User: The target is the endoribonuclease HigB: MIKTFRHKGLETFFRTGSKAGIQPSHAGKLRILLTALDNAKRPDDMNAPSWKLHGLAGDHSGHYAVRVTGNWRMTFTFEGKDAVLVNYQDYH
The starting nanobody, numbered sequentially like the target, is: QVQLVESGGGLVQAGGSLRLSCAASGFVDSIAYTAWFRRAPGKEREFVAAIIFSTRIPFYTDSVKGRFTISRDHAKNTVSLQMNSLRPEDTAVYYCAAEGKNDDDNAEEDPYYWGQGTRVTVSA

Modelled complex:
Amino acid sequence: MIKTFRHKGLETFFRTGSKAGIQPSHAGKLRILLTALDNAKRPDDMNAPSWKLHGLAGDHSGHYAVRVTGNWRMTFTFEGKDAVLVNYQDYH
Amino acid sequence: QVQLVESGGGLVQAGGSLRLSCAASGFVDSIAYTAWFRRAPGKEREFVAAIIFSTRIPFYTDSVKGRFTISRDHAKNTVSLQMNSLRPEDTAVYYCAAEGKNDDDNAEEDPYYWGQGTRVTVSA
Repeated sequence: MIKTFRHKGLETFFRTGSKAGIQPSHAGKLRILLTALDNAKRPDDMNAPSWKLHGLAGDHSGHYAVRVTGNWRMTFTFEGKDAVLVNYQDYH
Repeated sequence: QVQLVESGGGLVQAGGSLRLSCAASGFVDSIAYTAWFRRAPGKEREFVAAIIFSTRIPFYTDSVKGRFTISRDHAKNTVSLQMNSLRPEDTAVYYCAAEGKNDDDNAEEDPYYWGQGTRVTVSA
């Protein structure tokens, strides 16, 4: 399950469907990614080839990213079987 | 390059069951996952369920968990949605969709394919 977010707009979208805090054109993909993540029990459950799942380095070691579109990513880590610190950002 | 055809829609009483099918043809090896969406009258299209082909992991929106089961028959290139314990709020046109693998890391979007939809009506 998803337990915590670092991005308030993404959390509101996940909980209520409001697109106000995200780019509206990302809503379809974000719904799929968030639903998959909420059902996931470990990072490898997010390993669809089109999502480009990969581990992050440096200050975000132990975190993972999947592609939303373009340079935009959804990032997360796990505490046990729960996804935490879910974020959504442009990766440049 | 990928064609999707839905079937199995119909009229059913509340508490009943239907099984939807999504047959894929064309360049099917490019598909990363297949998803079901639905659109109720006067509402936006919403996600229902998907299955990731590489991991065989299904996932569902909360409102259908425990009632709907998505499955894949790789040999027939078919993804099915078994819908049990149907409710009037499940009434919608159901669309099959597939996302392809993108070989170009610089592409803005992956290719996405849609079927034409199959109608499900659940009467009280």

Advisor: All structures and binding effects here come from computation, not measurement.

User: How does S54D+F59I alter the binder's interaction with the target?

Advisor: The predicted interaction is greatly diminished, so the start remains the incumbent. Binder Phe59 lies against target Ile32, Thr35, Ala36, Asn39 and Trp51, whereas isoleucine reaches only Thr35 and Ala36. Binder Asp54 also loses serine's hydrogen bond to the target's Asn47 backbone. Either loss could matter.

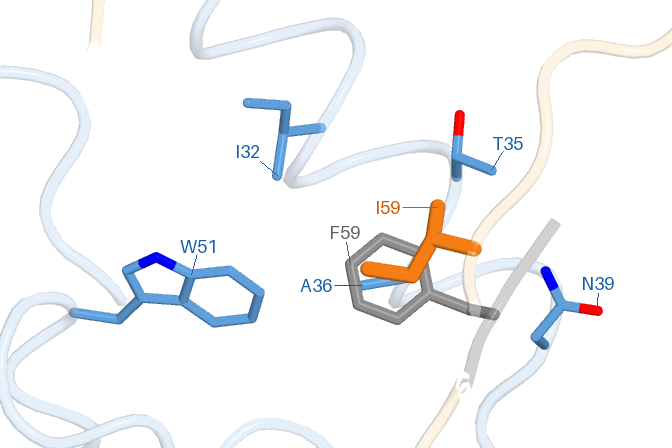
F59I beside target Ile32, Thr35, Ala36, Asn39 and Trp51, with the old side chain gray, the new orange and target residues blue. Dashes in these pictures mark polar contacts in a single prediction; only those that persist from model to model count as bonds in the text.

User: How does A32D+G100L compare with the incumbent?

Advisor: It is predicted to outperform the start, and becomes the incumbent. In CDR1, Ala32 only grazes target Pro49 and Ser50. Aspartate settles against both and Ala48, and hydrogen-bonds to Ser50's backbone and side chain. Binder position 100 hardly reaches the target either way, so aspartate seems the likelier contributor, though the pair cannot establish that.

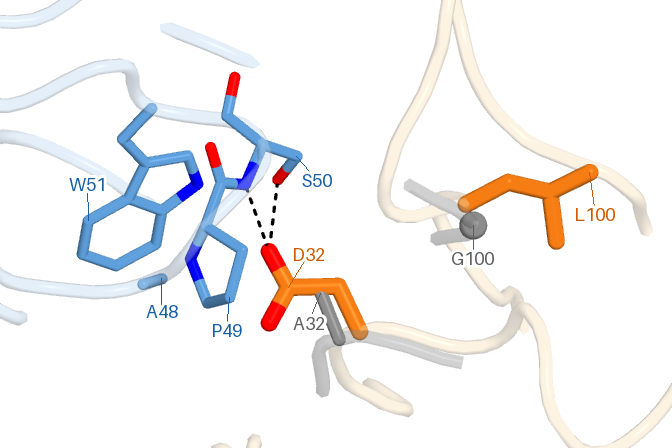
A32D+G100L near target Ala48, Pro49 and Ser50.

User: Does I57K+A107Y cost us anything in binding?

Advisor: No, predicted binding holds about level, and the incumbent stays. Binder Lys57 turns isoleucine's contact with target Asp45 into a salt bridge, and Tyr107 rests on target Thr69 and Gly70, which alanine only brushes. These added contacts bring no evident net benefit.

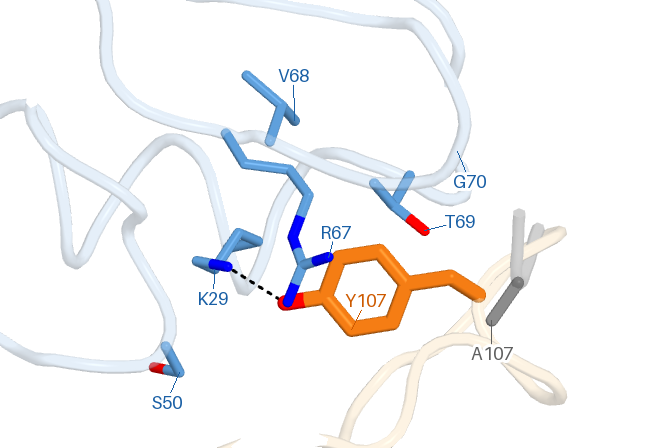
A107Y near target Thr69 and Gly70.

User: What does D32L+T55K do to the interaction?

Advisor: It is predicted to weaken sharply. Binder Leu32 still touches target Pro49 and Ser50, but its hydrocarbon side chain cannot make aspartate's hydrogen bonds. Binder Lys55 gains a salt bridge to target Asp44 and a hydrogen bond to its backbone, without rescuing the variant.

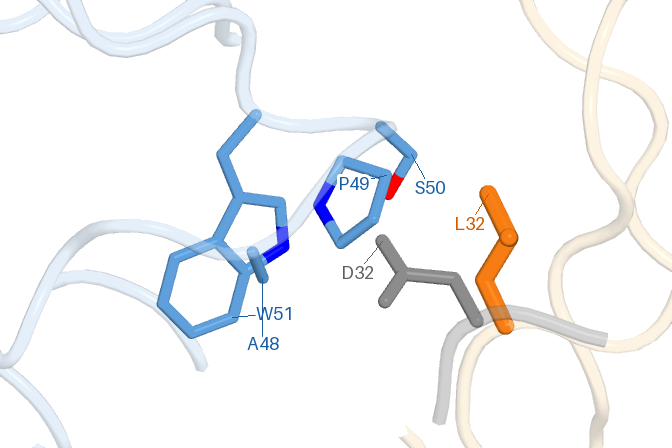
D32L beside target Pro49 and Ser50.

User: Evaluate I57F against the incumbent.

Advisor: The variant is predicted to outperform it, so I57F joins A32D+G100L in the incumbent. In CDR2, Ile57 meets only target Asp45, while phenylalanine also covers Ala36, Asn39 and Ala40. The broad ring plausibly buries surface that isoleucine cannot reach. Target Asn39 also switches its hydrogen bond from binder Lys65 to the Tyr60 backbone.

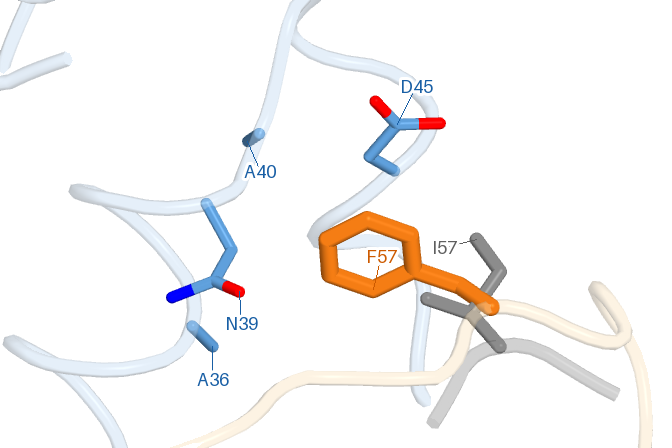
I57F among target Ala36, Asn39, Ala40 and Asp45.

User: Is there a binding cost to D32F+F57H?

Advisor: Yes, a large loss is predicted. Binder Phe32 retains only target Pro49, giving up the Ser50 hydrogen bonds. Binder His57, smaller and more polar than phenylalanine, merely skims target Asn39 and Asp45. Both sites lose contact, so their shares are unclear.

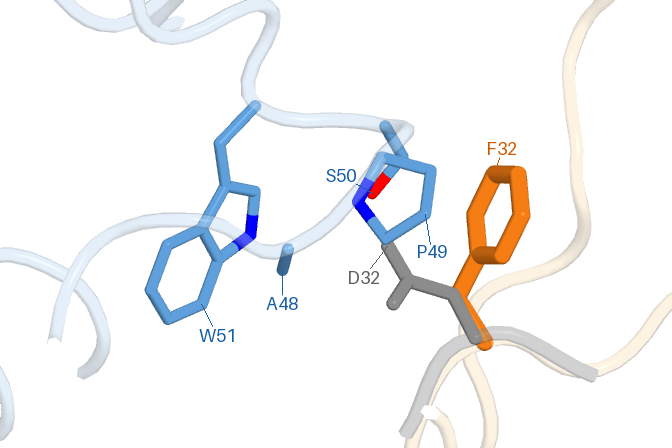
D32F beside target Pro49 and Ser50.

User: How does D32L alone alter the interaction?

Advisor: The modelled interaction is diminished. Leucine is close to aspartate in size and stays against target Pro49 and Ser50, but the Ala48 contact and the hydrogen bonds to Ser50 disappear. This isolated change suggests that binder position 32 needs to accept hydrogen bonds as well as fill space.

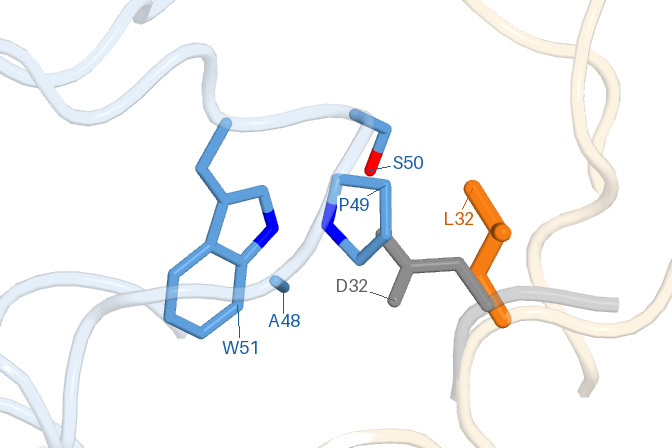
D32L with target Ala48, Pro49, Ser50 and Trp51.

User: How does D32M+F59L fare against the incumbent?

Advisor: It is expected to underperform by a wide margin. Binder Met32 lacks the hydrogen bonds to target Ser50, and Leu59 loses target Ile32, Asn39 and Trp51. The binder's Phe57 also slips off target Ala36 and Ala40. Hydrophobic character alone appears insufficient for this pair.

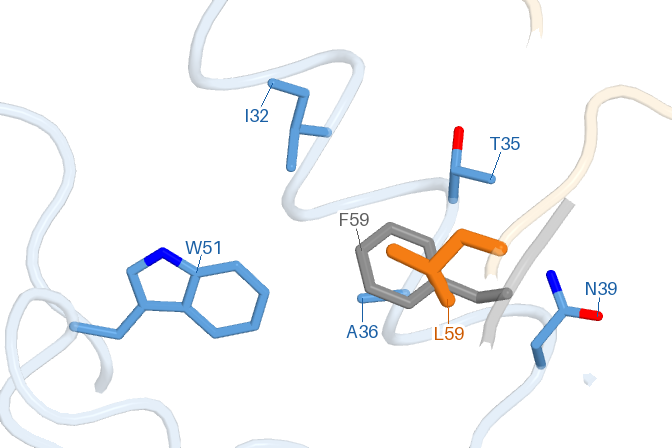
F59L facing target Ile32, Thr35, Ala36, Asn39 and Trp51.

User: Does I52F+F57P cost any binding?

Advisor: Yes, binding is predicted to fall. Binder Phe52 touches target Ala48 and Trp51 just as isoleucine does, so its bulk finds no new partner. Binder Pro57 has no lasting contact with the target, and proline's restricted backbone may also disturb CDR2.

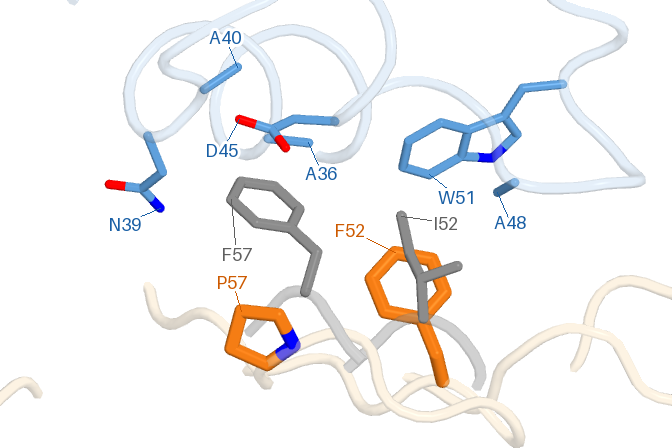
I52F+F57P near target Ala36, Asn39, Ala40, Asp45, Ala48 and Trp51.

User: State how S54I+F59V affects the interaction.

Advisor: The computed interaction is much weaker. Binder Ile54 sits more firmly against target Pro49 than serine does, but Val59 keeps only target Thr35 and Ala36. A short, branched side chain seems unable to span the patch that the ring covers, though position 54 may contribute to the drop.

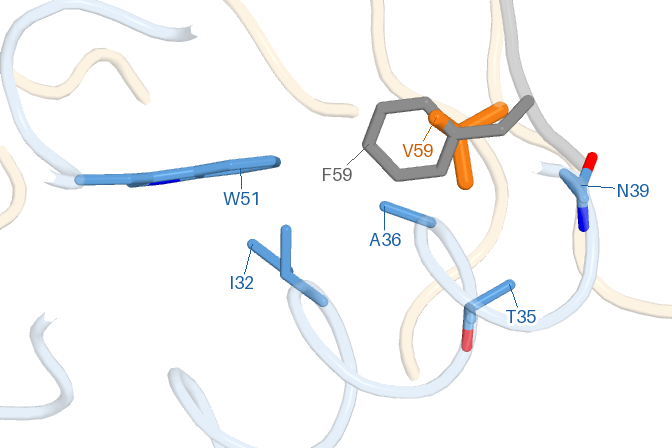
F59V facing target Ile32, Thr35, Ala36, Asn39 and Trp51.

User: Where does F59I+E99W stand against the incumbent?

Advisor: It is predicted to roughly match the incumbent, which is kept. Binder Ile59 again loses target Ile32, Asn39 and Trp51. In CDR3, Trp99 trades glutamate's salt bridge with target Lys29 for contact with Ile32. Tryptophan may compensate by covering that hydrophobic residue, so Phe59 is not indispensable in every setting.

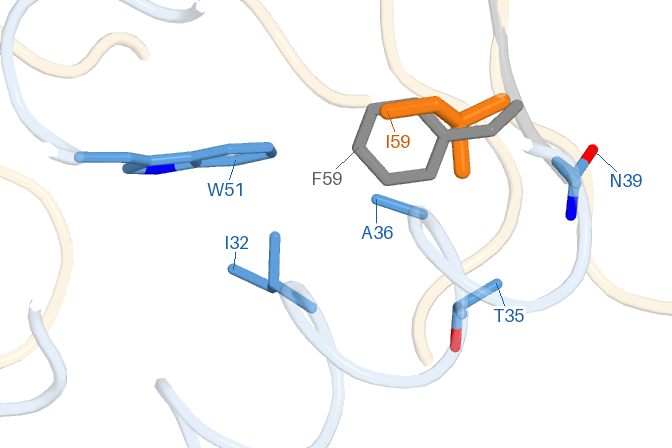
F59I with target Ile32, Thr35, Ala36, Asn39 and Trp51.

User: Do we give up any binding with F57K+F59H?

Advisor: Yes, weaker binding is expected. Binder Lys57 scarcely reaches target Asp45 and forms no salt bridge this time. Binder His59 touches target Ala36 and hydrogen-bonds to Asn39, which apparently does not replace the broad nonpolar coverage of the phenylalanines.

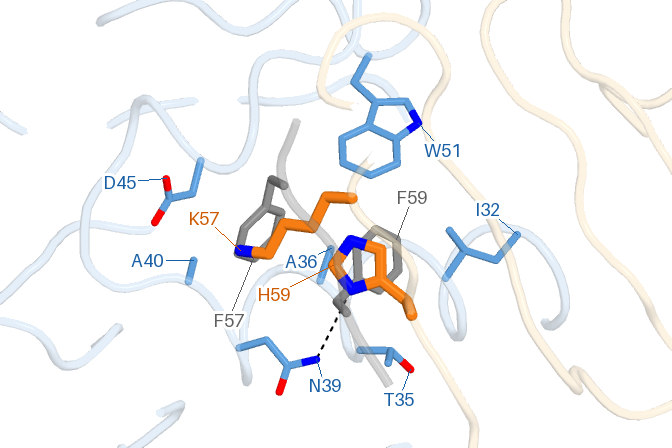
F57K+F59H near target Ala36, Asn39 and Asp45.

User: How does E109Q+Y112V alter the interaction?

Advisor: The predicted interaction is enhanced, and both CDR3 changes enter the incumbent. Binder Glu109 has no stable target partner, whereas glutamine lies against target Ser25 and forms a backbone-to-backbone hydrogen bond with Lys29. Binder Val112 drops tyrosine's contact with target Ile32, and binder Glu99 loses its salt bridge to target Lys29. Removing a charge and a bulky ring may let the loop settle differently, but neither change is isolated.

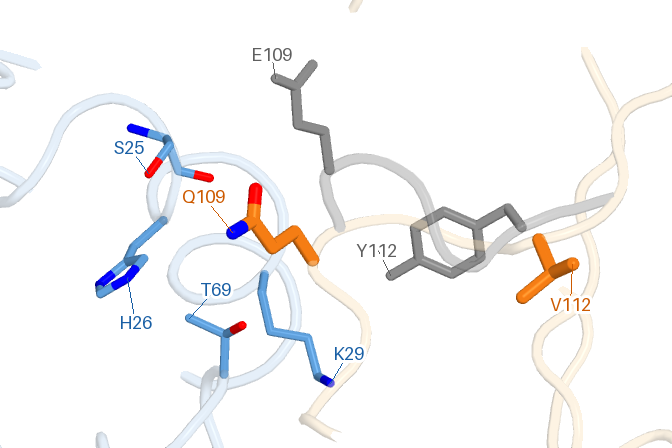
E109Q+Y112V near target Ser25, His26 and Lys29, with the old binder laid onto the new pose.

User: Evaluate T55V+F57N against the incumbent.

Advisor: It is expected to fall far short. Binder Asn57 hydrogen-bonds to the target's Asp45 backbone but abandons the ring's packing, and Val55 loosens threonine's contact with target Asn47. The polar bond seems a poor exchange for that buried surface.

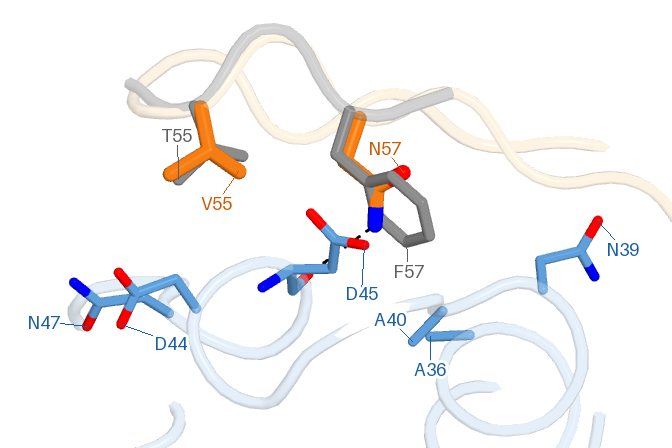
T55V+F57N near target Ala36, Asn39, Ala40, Asp45 and Asn47.

User: Does D32Y+F57Y cost us anything?

Advisor: Yes, predicted binding drops steeply. Binder Tyr57 preserves the ring's contacts and adds hydrogen bonds to the target backbone at Ala36, Asn39 and Ala40. Binder Tyr32 loses the bonds to target Ser50, while neighbouring Tyr33 leaves target Ile32. That points toward position 32, although the new hydroxyl at 57 could carry its own penalty.

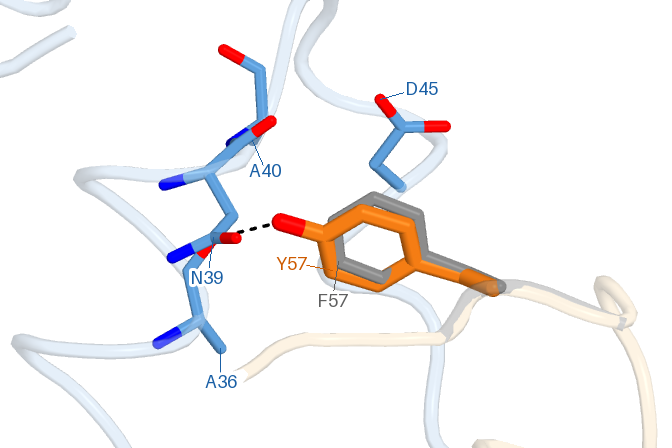
F57Y among target Ala36, Asn39, Ala40 and Asp45.

User: What does D32W+Y33W do to the interaction?

Advisor: The modelled interaction is greatly diminished. Binder Trp32 spreads across target Ala48 through Trp51 without hydrogen-bonding to Ser50. Binder Trp33 keeps target Ile32 but loses Trp51. Adjacent large rings may crowd a site better suited to a small polar group.

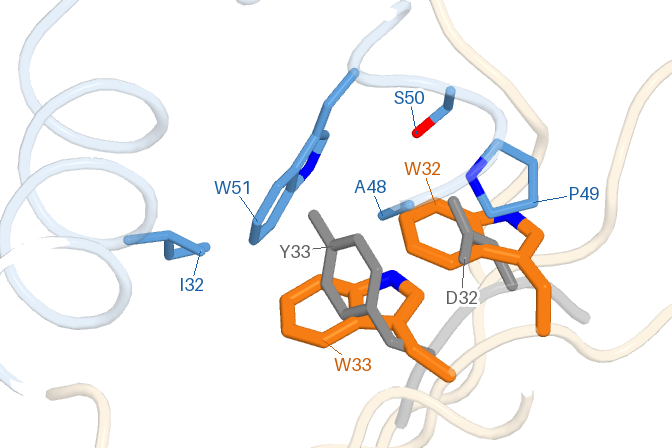
D32W+Y33W near target Ile32, Ser50 and Trp51.

User: Which design comes out best overall?

Advisor: The one carrying A32D+I57F+G100L+E109Q+Y112V, which has a confidently modelled interface and is predicted to bind far better than the start.
Its sequence is: QVQLVESGGGLVQAGGSLRLSCAASGFVDSIDYTAWFRRAPGKEREFVAAIIFSTRFPFYTDSVKGRFTISRDHAKNTVSLQMNSLRPEDTAVYYCAAELKNDDDNAEQDPVYWGQGTRVTVSA

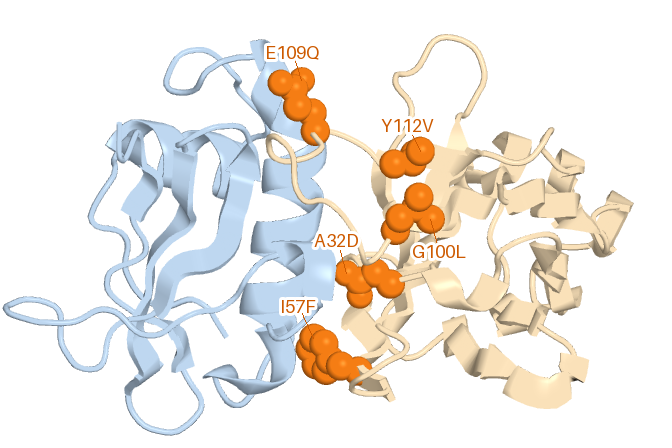
The final complex, with the target pale blue, the binder pale orange and side chains that differ from the start as orange spheres.

User: What does this target want from a binder?

Advisor: The predictions favor a small polar anchor alongside broad aromatic packing. Binder Asp32 supplies the anchor by hydrogen-bonding to target Ser50. Binder Phe57 covers target Ala36, Asn39, Ala40 and Asp45, while binder Phe59 spans the target's helical face from Ile32 to Asn39 and reaches Trp51. Single changes support the choices at 32 and 57; the case for 59 rests on pairs.

Around these, binder Tyr33, Phe37, Phe47 and Ile52 form a largely hydrophobic surface for target Ile32 and Trp51. In CDR3, the predictions prefer neutral Gln109 together with the smaller Val112.

They disfavor hydrophobic or aromatic replacements for binder Asp32, variants that swap Phe57 for a polar residue or proline, and smaller side chains at 59, except for isoleucine paired with Trp99. Extra salt bridges or hydrogen bonds are not expected to help reliably, especially when the anchor or the ring packing is lost.